How do you grip a protein surface that is part oil and part salt? Our target, a YkgJ family cysteine cluster protein from Desulfurella, offers aromatic rings interspersed with charged side chains and backbone polar groups, and a binder has to accommodate them all.

Here is the target, possibly one domain of the protein: MCKKHLDFSYSFDDSYCKICKGYCCRGDGYVFLTQSDIEDIAAYLNLEKEQFLQTYTGKFYDKVTLANIKVNGEYTCCFLDKEGLCEIYPKRPIQCRTFPFWESMKNFSLEDLNQLCPAILKK

And here is our starting design, a helical minibinder of 74 residues: DYKKEPKEEIKKYLEKMKKLIKENADELAEFLLQKLEKIVKEAEKTGKWDDEEAREEALRIFFIFQKFMNAENQ

Here is the predicted structure of the unmutated complex.
């Protein structure tokens, strides 16, 4: 499915995600959580907030992140399944829901953007 | 042919991070900047800008910085 945003010169086709098998969820792919993310994901998983934090989160400096697990020598998001898809897709963090339509990425060339994510296409 | 030189690619990441940090100081942002500056300093010392591991690390540092800046604006 191709997603577009009026203020951006590019589009995003999430069908590429199954081909790349979650590249943005692997390596040093920190996913920073807002308080609303914590509450929404905990509820989605039918967990108390504290149980969610204990089980599925870590810290990068003083920022709460989703936990990373080591798979084949590479750290990956704890919610990346073996098919390369997100187990919590309907309630994924705002960082993941708004990607790649971030203000800090707005003026990058398509070449630079594709080094970050192959699913980013010319509009 | 529009291929960029590795030196200009990595230095572009550095300049963009410096600009954004000037507007939004934060300890994590400064830490990420310091990591990227270390890569640039090593490349200047050795003259080796096309080292694939350094280029990939620079891109990952910049991408983490982008994630952090996005989280700060949410």
């Amino acid at each position: 499915m191709c997603k577009k945003h009026l203020d951006f010169s590019y589009s995003f086709d999430d069908s590429y995600c199954k081909i790349c098998k979650g590249y943005c969820c692997r390596g040093d792919g920190y996913v920073f959580l807002t308080q609303s993310d914590i509450e929404d994901i905990a509820a989605y998983l039918n967990l108390e907030k504290e149980q969610f934090l204990q089980t599925y989160t870590g810290k990068f400096y003083d920022k709460v992140t989703l936990a990373n697990i080591k798979v084949n020598g590479e750290y990956t998001c704890c919610f990346l399944d073996k098919e390369g898809l997100c187990e919590i897709y309907p309630k994924r963090p705002i960082q993941c829901r708004t990607f790649p339509f971030w203000e800090s990425m707005k003026n990058f060339s398509l070449e630079d953007l594709n080094q970050l994510c192959p699913a980013i296409l010319k509009k | 042919d529009y291929k960029k030189e590795p030196k200009e690619e990595i230095k572009k990441y550095l300049e963009k991070m410096k600009k954004l940090i000037k507007e939004n100081a934060d300890e994590l942002a400064e830490f990420l900047l310091q990591k990227l500056e270390k890569i640039v300093k090593e490349a200047e010392k050795t003259g080796k800008w096309d080292d694939e591991e350094a280029r990939e690390e620079a891109l990952r540092i910049f991408f983490i910085f982008q994630k952090f800046m996005n989280a700060e604006n949410q």

Every structure and outcome you will meet is computed, by evaluating modelled interfaces, and none is measured. Mutations are always in the binder, and each mutant is built from the current lead and compared with it.

We begin with Ala71His, in the binder's third helix, where alanine touches the target's Phe32. The mutation is predicted to be beneficial, and we keep it. Histidine holds on to Phe32 and also reaches the target's Thr34, so the larger side chain probably covers surface that a methyl group leaves bare.

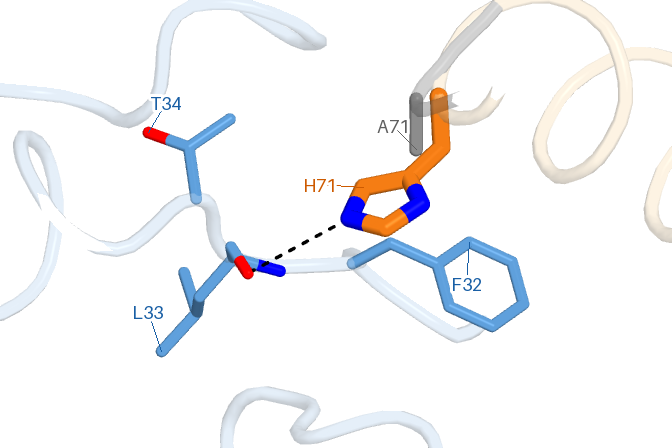
Ala71His beside target Phe32 and Thr34, with the old side chain gray, the new one orange and target residues blue. Each close-up shows one of several predicted models, with close polar atoms joined by dashes; the description keeps to bonds found in a majority of the models.

Next comes Gln66Leu. This glutamine lies against the target's Trp102, Met105 and Phe108 and hydrogen-bonds to Ser104. The mutant is predicted to bind more tightly and becomes the current lead. Leucine gives up the side-chain hydrogen bond, retains one through the backbone, and rests against Ser104 and Phe108. Such greasy surroundings plausibly prefer a hydrocarbon to an amide.

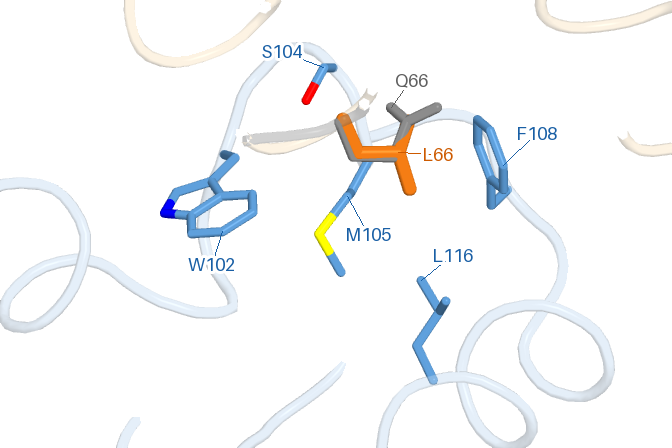
Gln66Leu with target Trp102, Ser104, Met105 and Phe108.

What about Phe63Leu, also in the third helix? The ring sits among the target's Phe99, Trp102 and Leu116. This mutation is predicted to be deleterious, so phenylalanine stays. Leucine finds no lasting partner on the target, which suggests that being hydrophobic is not enough here without a shape that makes contact.

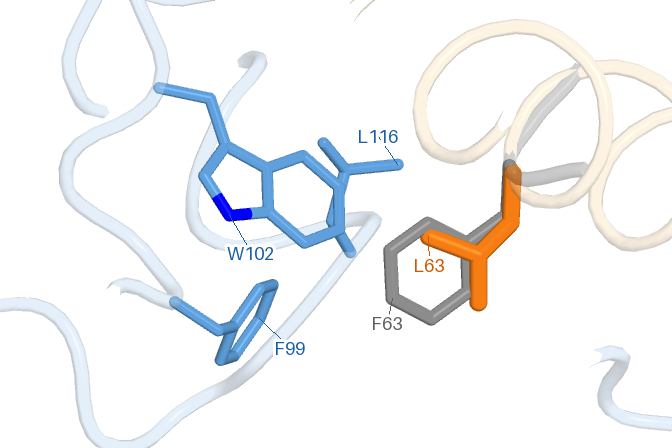
Phe63Leu with target Phe99, Trp102 and Leu116.

Now take Lys12Met/Arg60Gln/Phe68Ile. On the target, the lysine forms a salt bridge with Asp112, the arginine hydrogen-bonds to the Gly27 backbone, and the phenylalanine meets Phe32 and Lys63. The combination is predicted to improve binding, and all three carry forward. Methionine lies against Asp112, glutamine just grazes the target's Tyr23, and isoleucine keeps the ring's partners. The binder's Lys4 now pairs with Asp112, perhaps replacing the lost bridge, but we cannot credit any single mutation.

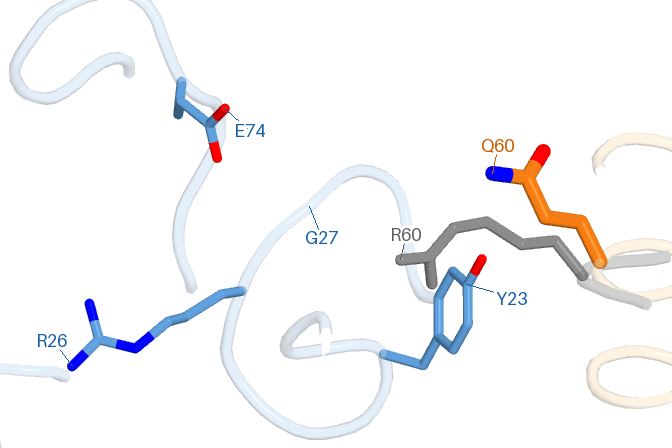
Arg60Gln with target Tyr23 and Gly27.

In Glu27Ala/Glu56Lys/Phe63His, the first glutamate touches the target's Tyr61, the second has no regular partner, and the ring contacts the target's Tyr23, Phe99, Trp102 and Leu116. The predicted effect is damaging, and we discard the set. Alanine hardly reaches Tyr61, lysine finds nothing, and histidine retains only Leu116. A polar ring may suit this hydrophobic patch poorly, though the mutations are not separated.

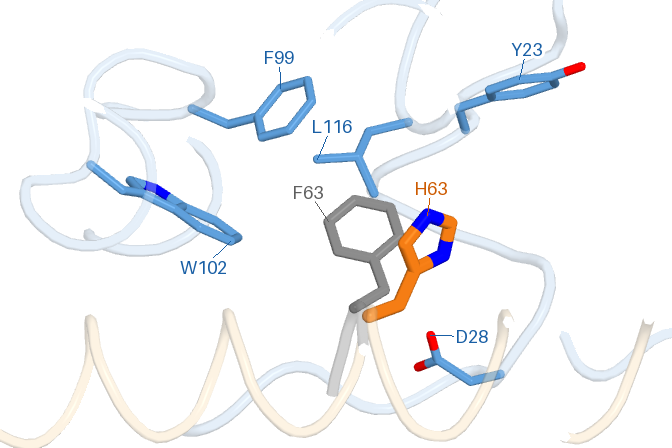
Phe63His with target Tyr23, Phe99, Trp102 and Leu116.

Met12His replaces the first-helix methionine that lies against the target's Asp112. It is predicted to impair binding, so methionine remains. Histidine does hydrogen-bond to Asp112, but the binder's Lys4, Leu20 and Leu66 each lose a contact. The new bond apparently does not repay those losses.

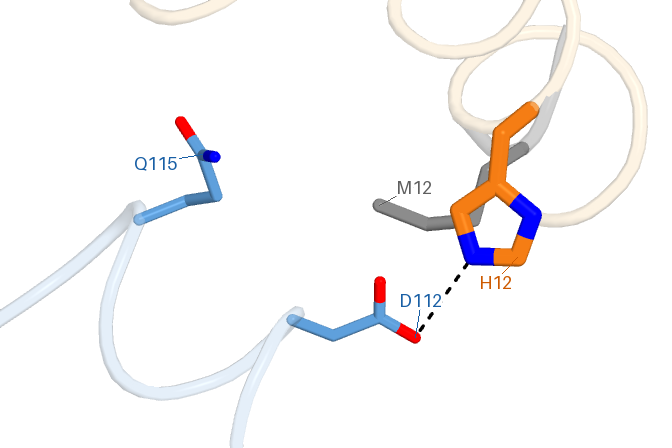
Met12His with target Asp112 and Gln115.

With Phe63Ile we return to the ring nestled against the target's Tyr23, Phe99, Trp102 and Leu116. The mutation is predicted to be neutral, and the current lead stands. Isoleucine touches only Tyr23, so the contacts do not explain why it fares as well as phenylalanine when leucine does not.

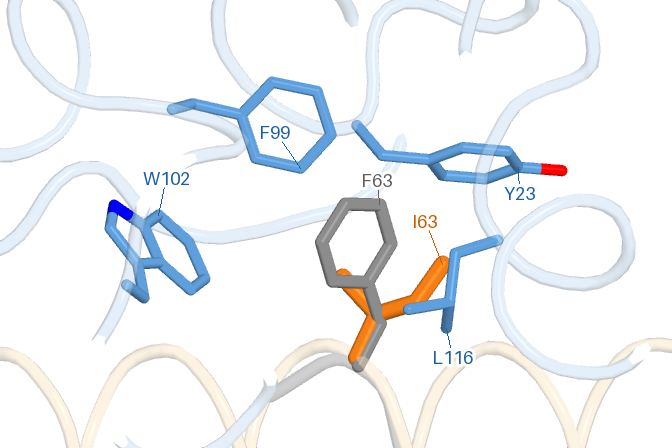
Phe63Ile with target Tyr23, Phe99, Trp102 and Leu116.

Consider Phe31Tyr/Ile68Val. The phenylalanine, in the second helix, meets the target's Tyr61, while the isoleucine meets its Phe32 and Lys63. Together they are predicted to be advantageous, and we adopt both. One adds a hydroxyl and the other trims a carbon, yet the partners stay the same, leaving the source of the gain unclear.

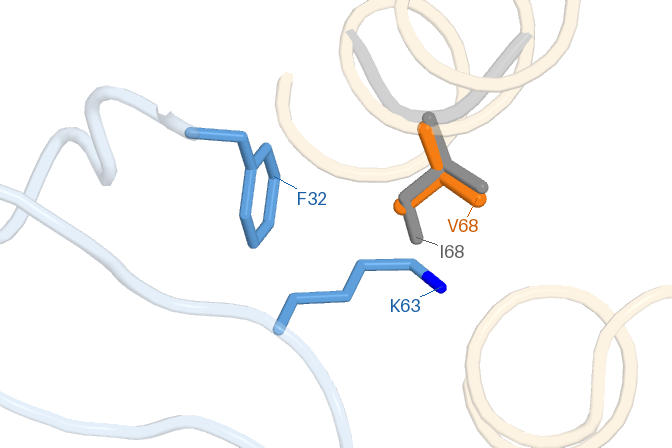
Ile68Val with target Phe32 and Lys63.

Leu28Gln alters a second-helix leucine surrounded by the target's Phe32, Phe60, Tyr61 and Lys63. This mutant is predicted to bind far more weakly and is dropped. The binder shifts position, and glutamine ends up by the target's Phe108, hydrogen-bonded to Asp112. The likely lesson is that leucine anchors the binder in an aromatic cluster that is inhospitable to an amide.

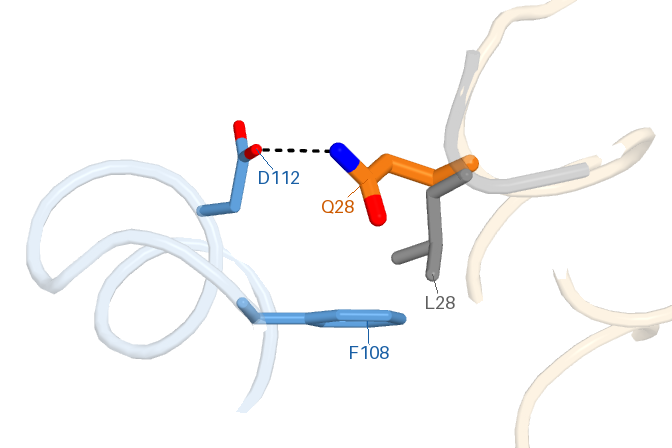
Leu28Gln with target Phe108 and Asp112, the old binder superimposed on the new pose.

We move to Lys41Arg/Gln60Lys. The lysine has no consistent target contact, and the glutamine touches the target's Tyr23 and hydrogen-bonds to its Gly27 backbone. Binding is predicted to improve, making this the current lead. Arginine also stays clear of the target, while the new lysine lies along Tyr23 and Gly27. The binder's Lys67 gains contact with the target's Tyr30 and a hydrogen bond to its Cys24 backbone. A better fit along this loop may be responsible, although neither mutation is tested alone.

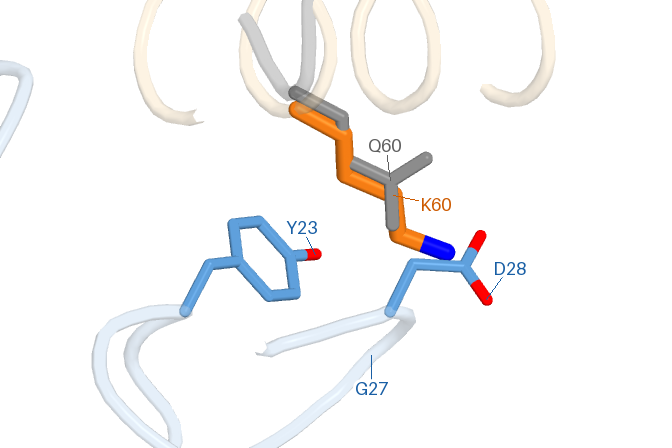
Gln60Lys with target Tyr23, Gly27 and Asp28.

Met12Arg puts a positive charge where methionine touches the target's Asp112. The mutant is predicted to bind more weakly, and we leave it behind. Arginine forms salt bridges with the target's Glu111 and Asp112, but the binder's Lys4 loses its bridge to Asp112. The two cations may be competing for one carboxylate.

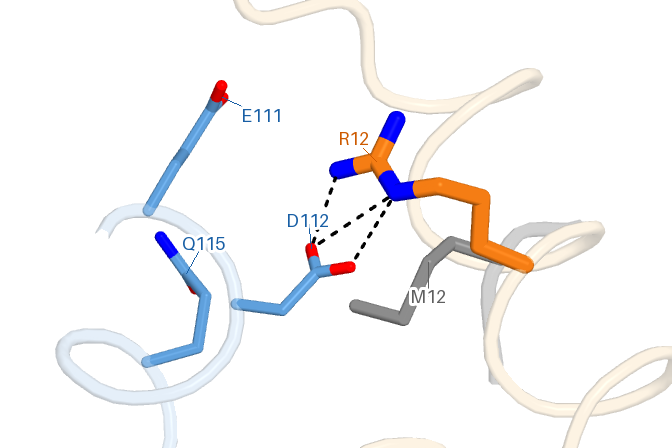
Met12Arg with target Glu111, Asp112 and Gln115.

Then there is Leu20Met/Lys67Ala. The leucine touches the target's Ser104. The lysine runs past the target's Tyr30, Phe32, Gln95 and Trp102 and hydrogen-bonds to the backbone of Tyr23, Cys24 and Tyr30. The pair is predicted to be strongly deleterious and is not kept. Methionine moves to the target's Phe108, while alanine retains only Phe32 and Trp102. Losing the ammonium group that ties into the backbone is the likelier cause, though it is not isolated.

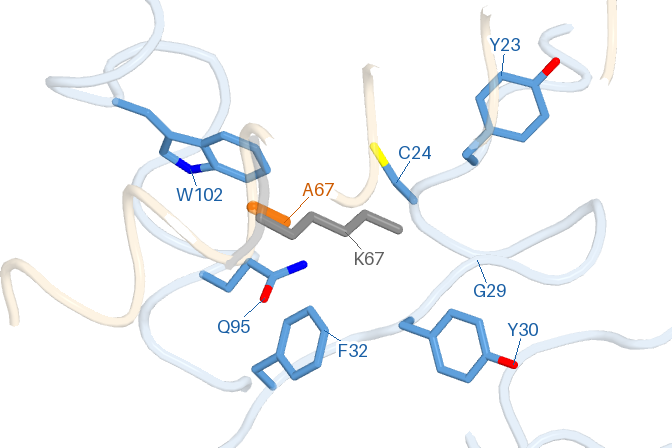
Lys67Ala with target Tyr23, Cys24, Tyr30, Phe32 and Trp102.

In Glu9Met/Phe63Met/Ile64Asp, the glutamate hydrogen-bonds to the target's Gln115, the ring fills its hydrophobic patch, and the isoleucine lies against the target's Tyr30 and Phe32. These mutations are predicted to impair binding severely, so none survives. Met9 touches Gln115 without the hydrogen bond, Met63 loses the target's Tyr23 and Trp102, and Asp64 loses Phe32. Any of these could contribute, as could placing a carboxylate among aromatic rings.

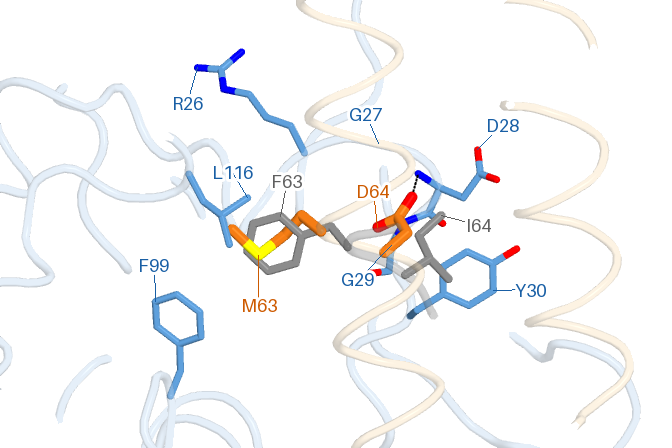
Phe63Met/Ile64Asp with target Tyr30, Phe99 and Leu116.

Leu28Ala shortens the side chain that meets the target's Phe32, Phe60, Tyr61 and Lys63. The mutation is predicted to be damaging, and leucine stays. Alanine still touches Phe60 and Tyr61 but misses the others. Set beside the glutamine result, this suggests that the position needs both bulk and nonpolar character.

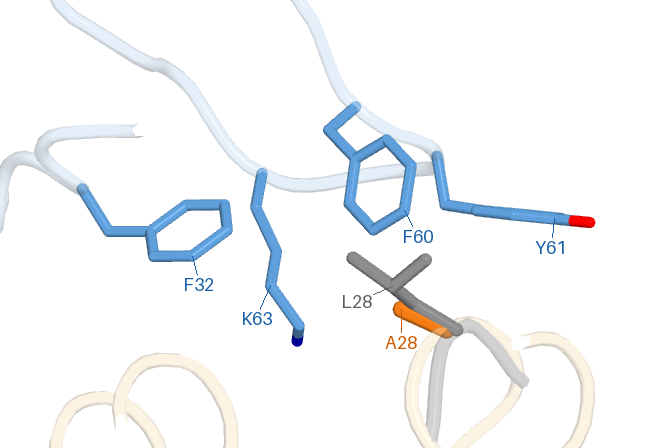
Leu28Ala with target Phe32, Phe60, Tyr61 and Lys63.

What does Ile64Asp do alone, replacing the isoleucine against the target's Tyr30 and Phe32? It is predicted to be deleterious, and we reject it. Aspartate keeps only Tyr30, and the binder's Glu56 lets go of the target's Tyr23. Stripping water from a charge is probably costly here. The triple mutant fares worse still, so its other mutations likely add harm.

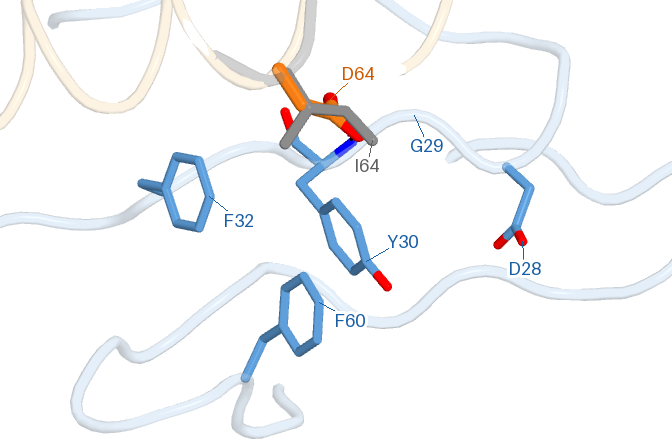
Ile64Asp with target Asp28, Tyr30 and Phe32.

Met12Arg/Tyr13Met changes the methionine against the target's Asp112 and the tyrosine hydrogen-bonded to its Gln115. Weaker binding is predicted, and the current lead is unchanged. Arginine again pairs with Asp112 while the binder's Lys4 loses that bridge, and Met13 makes no persistent contact. Since arginine alone is already unfavorable, the tyrosine's contribution remains uncertain.

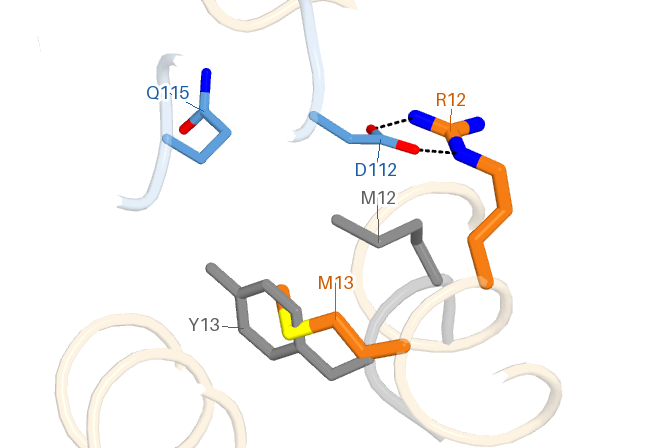
Met12Arg/Tyr13Met with target Asp112 and Gln115.

The best design overall is therefore the Lys41Arg/Gln60Lys mutant, which differs from the start by Lys12Met/Phe31Tyr/Lys41Arg/Arg60Lys/Gln66Leu/Phe68Val/Ala71His. It is predicted to bind far more tightly than the starting design, through a confidently modelled interface.

Its sequence is: DYKKEPKEEIKMYLEKMKKLIKENADELAEYLLQKLEKIVREAEKTGKWDDEEAREEALKIFFIFLKVMNHENQ

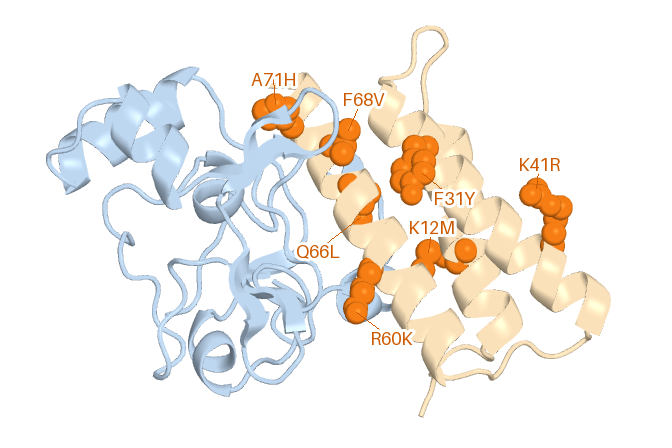
The final complex, with the target pale blue, the binder pale orange and side chains that differ from the start as orange spheres.

So what does this target want? The predictions favor substantial nonpolar side chains against its aromatic rings: binder Leu28 in the cluster of target Phe32, Phe60 and Tyr61, binder Ile64 against target Tyr30 and Phe32, and binder Leu66 by target Trp102 and Phe108. At binder position 63, phenylalanine makes the broadest contact, with isoleucine tolerated. At position 71, histidine is preferred to alanine, reaching target Thr34.

The predictions also support keeping binder Lys67, whose long chain passes aromatic rings to hydrogen-bond with the target's backbone, although that evidence comes from a double mutant. The binder's Tyr31, Arg41, Lys60 and Val68 are favored only as parts of combinations. Near target Asp112, the preferred arrangement has methionine at binder position 12, leaving salt bridges to the binder's Lys4 and Lys16.

They argue against glutamine or alanine at binder position 28, leucine at 63, aspartate at 64, and histidine or arginine at 12. On this modelled surface, a new hydrogen bond or salt bridge has to be weighed against the contacts it displaces.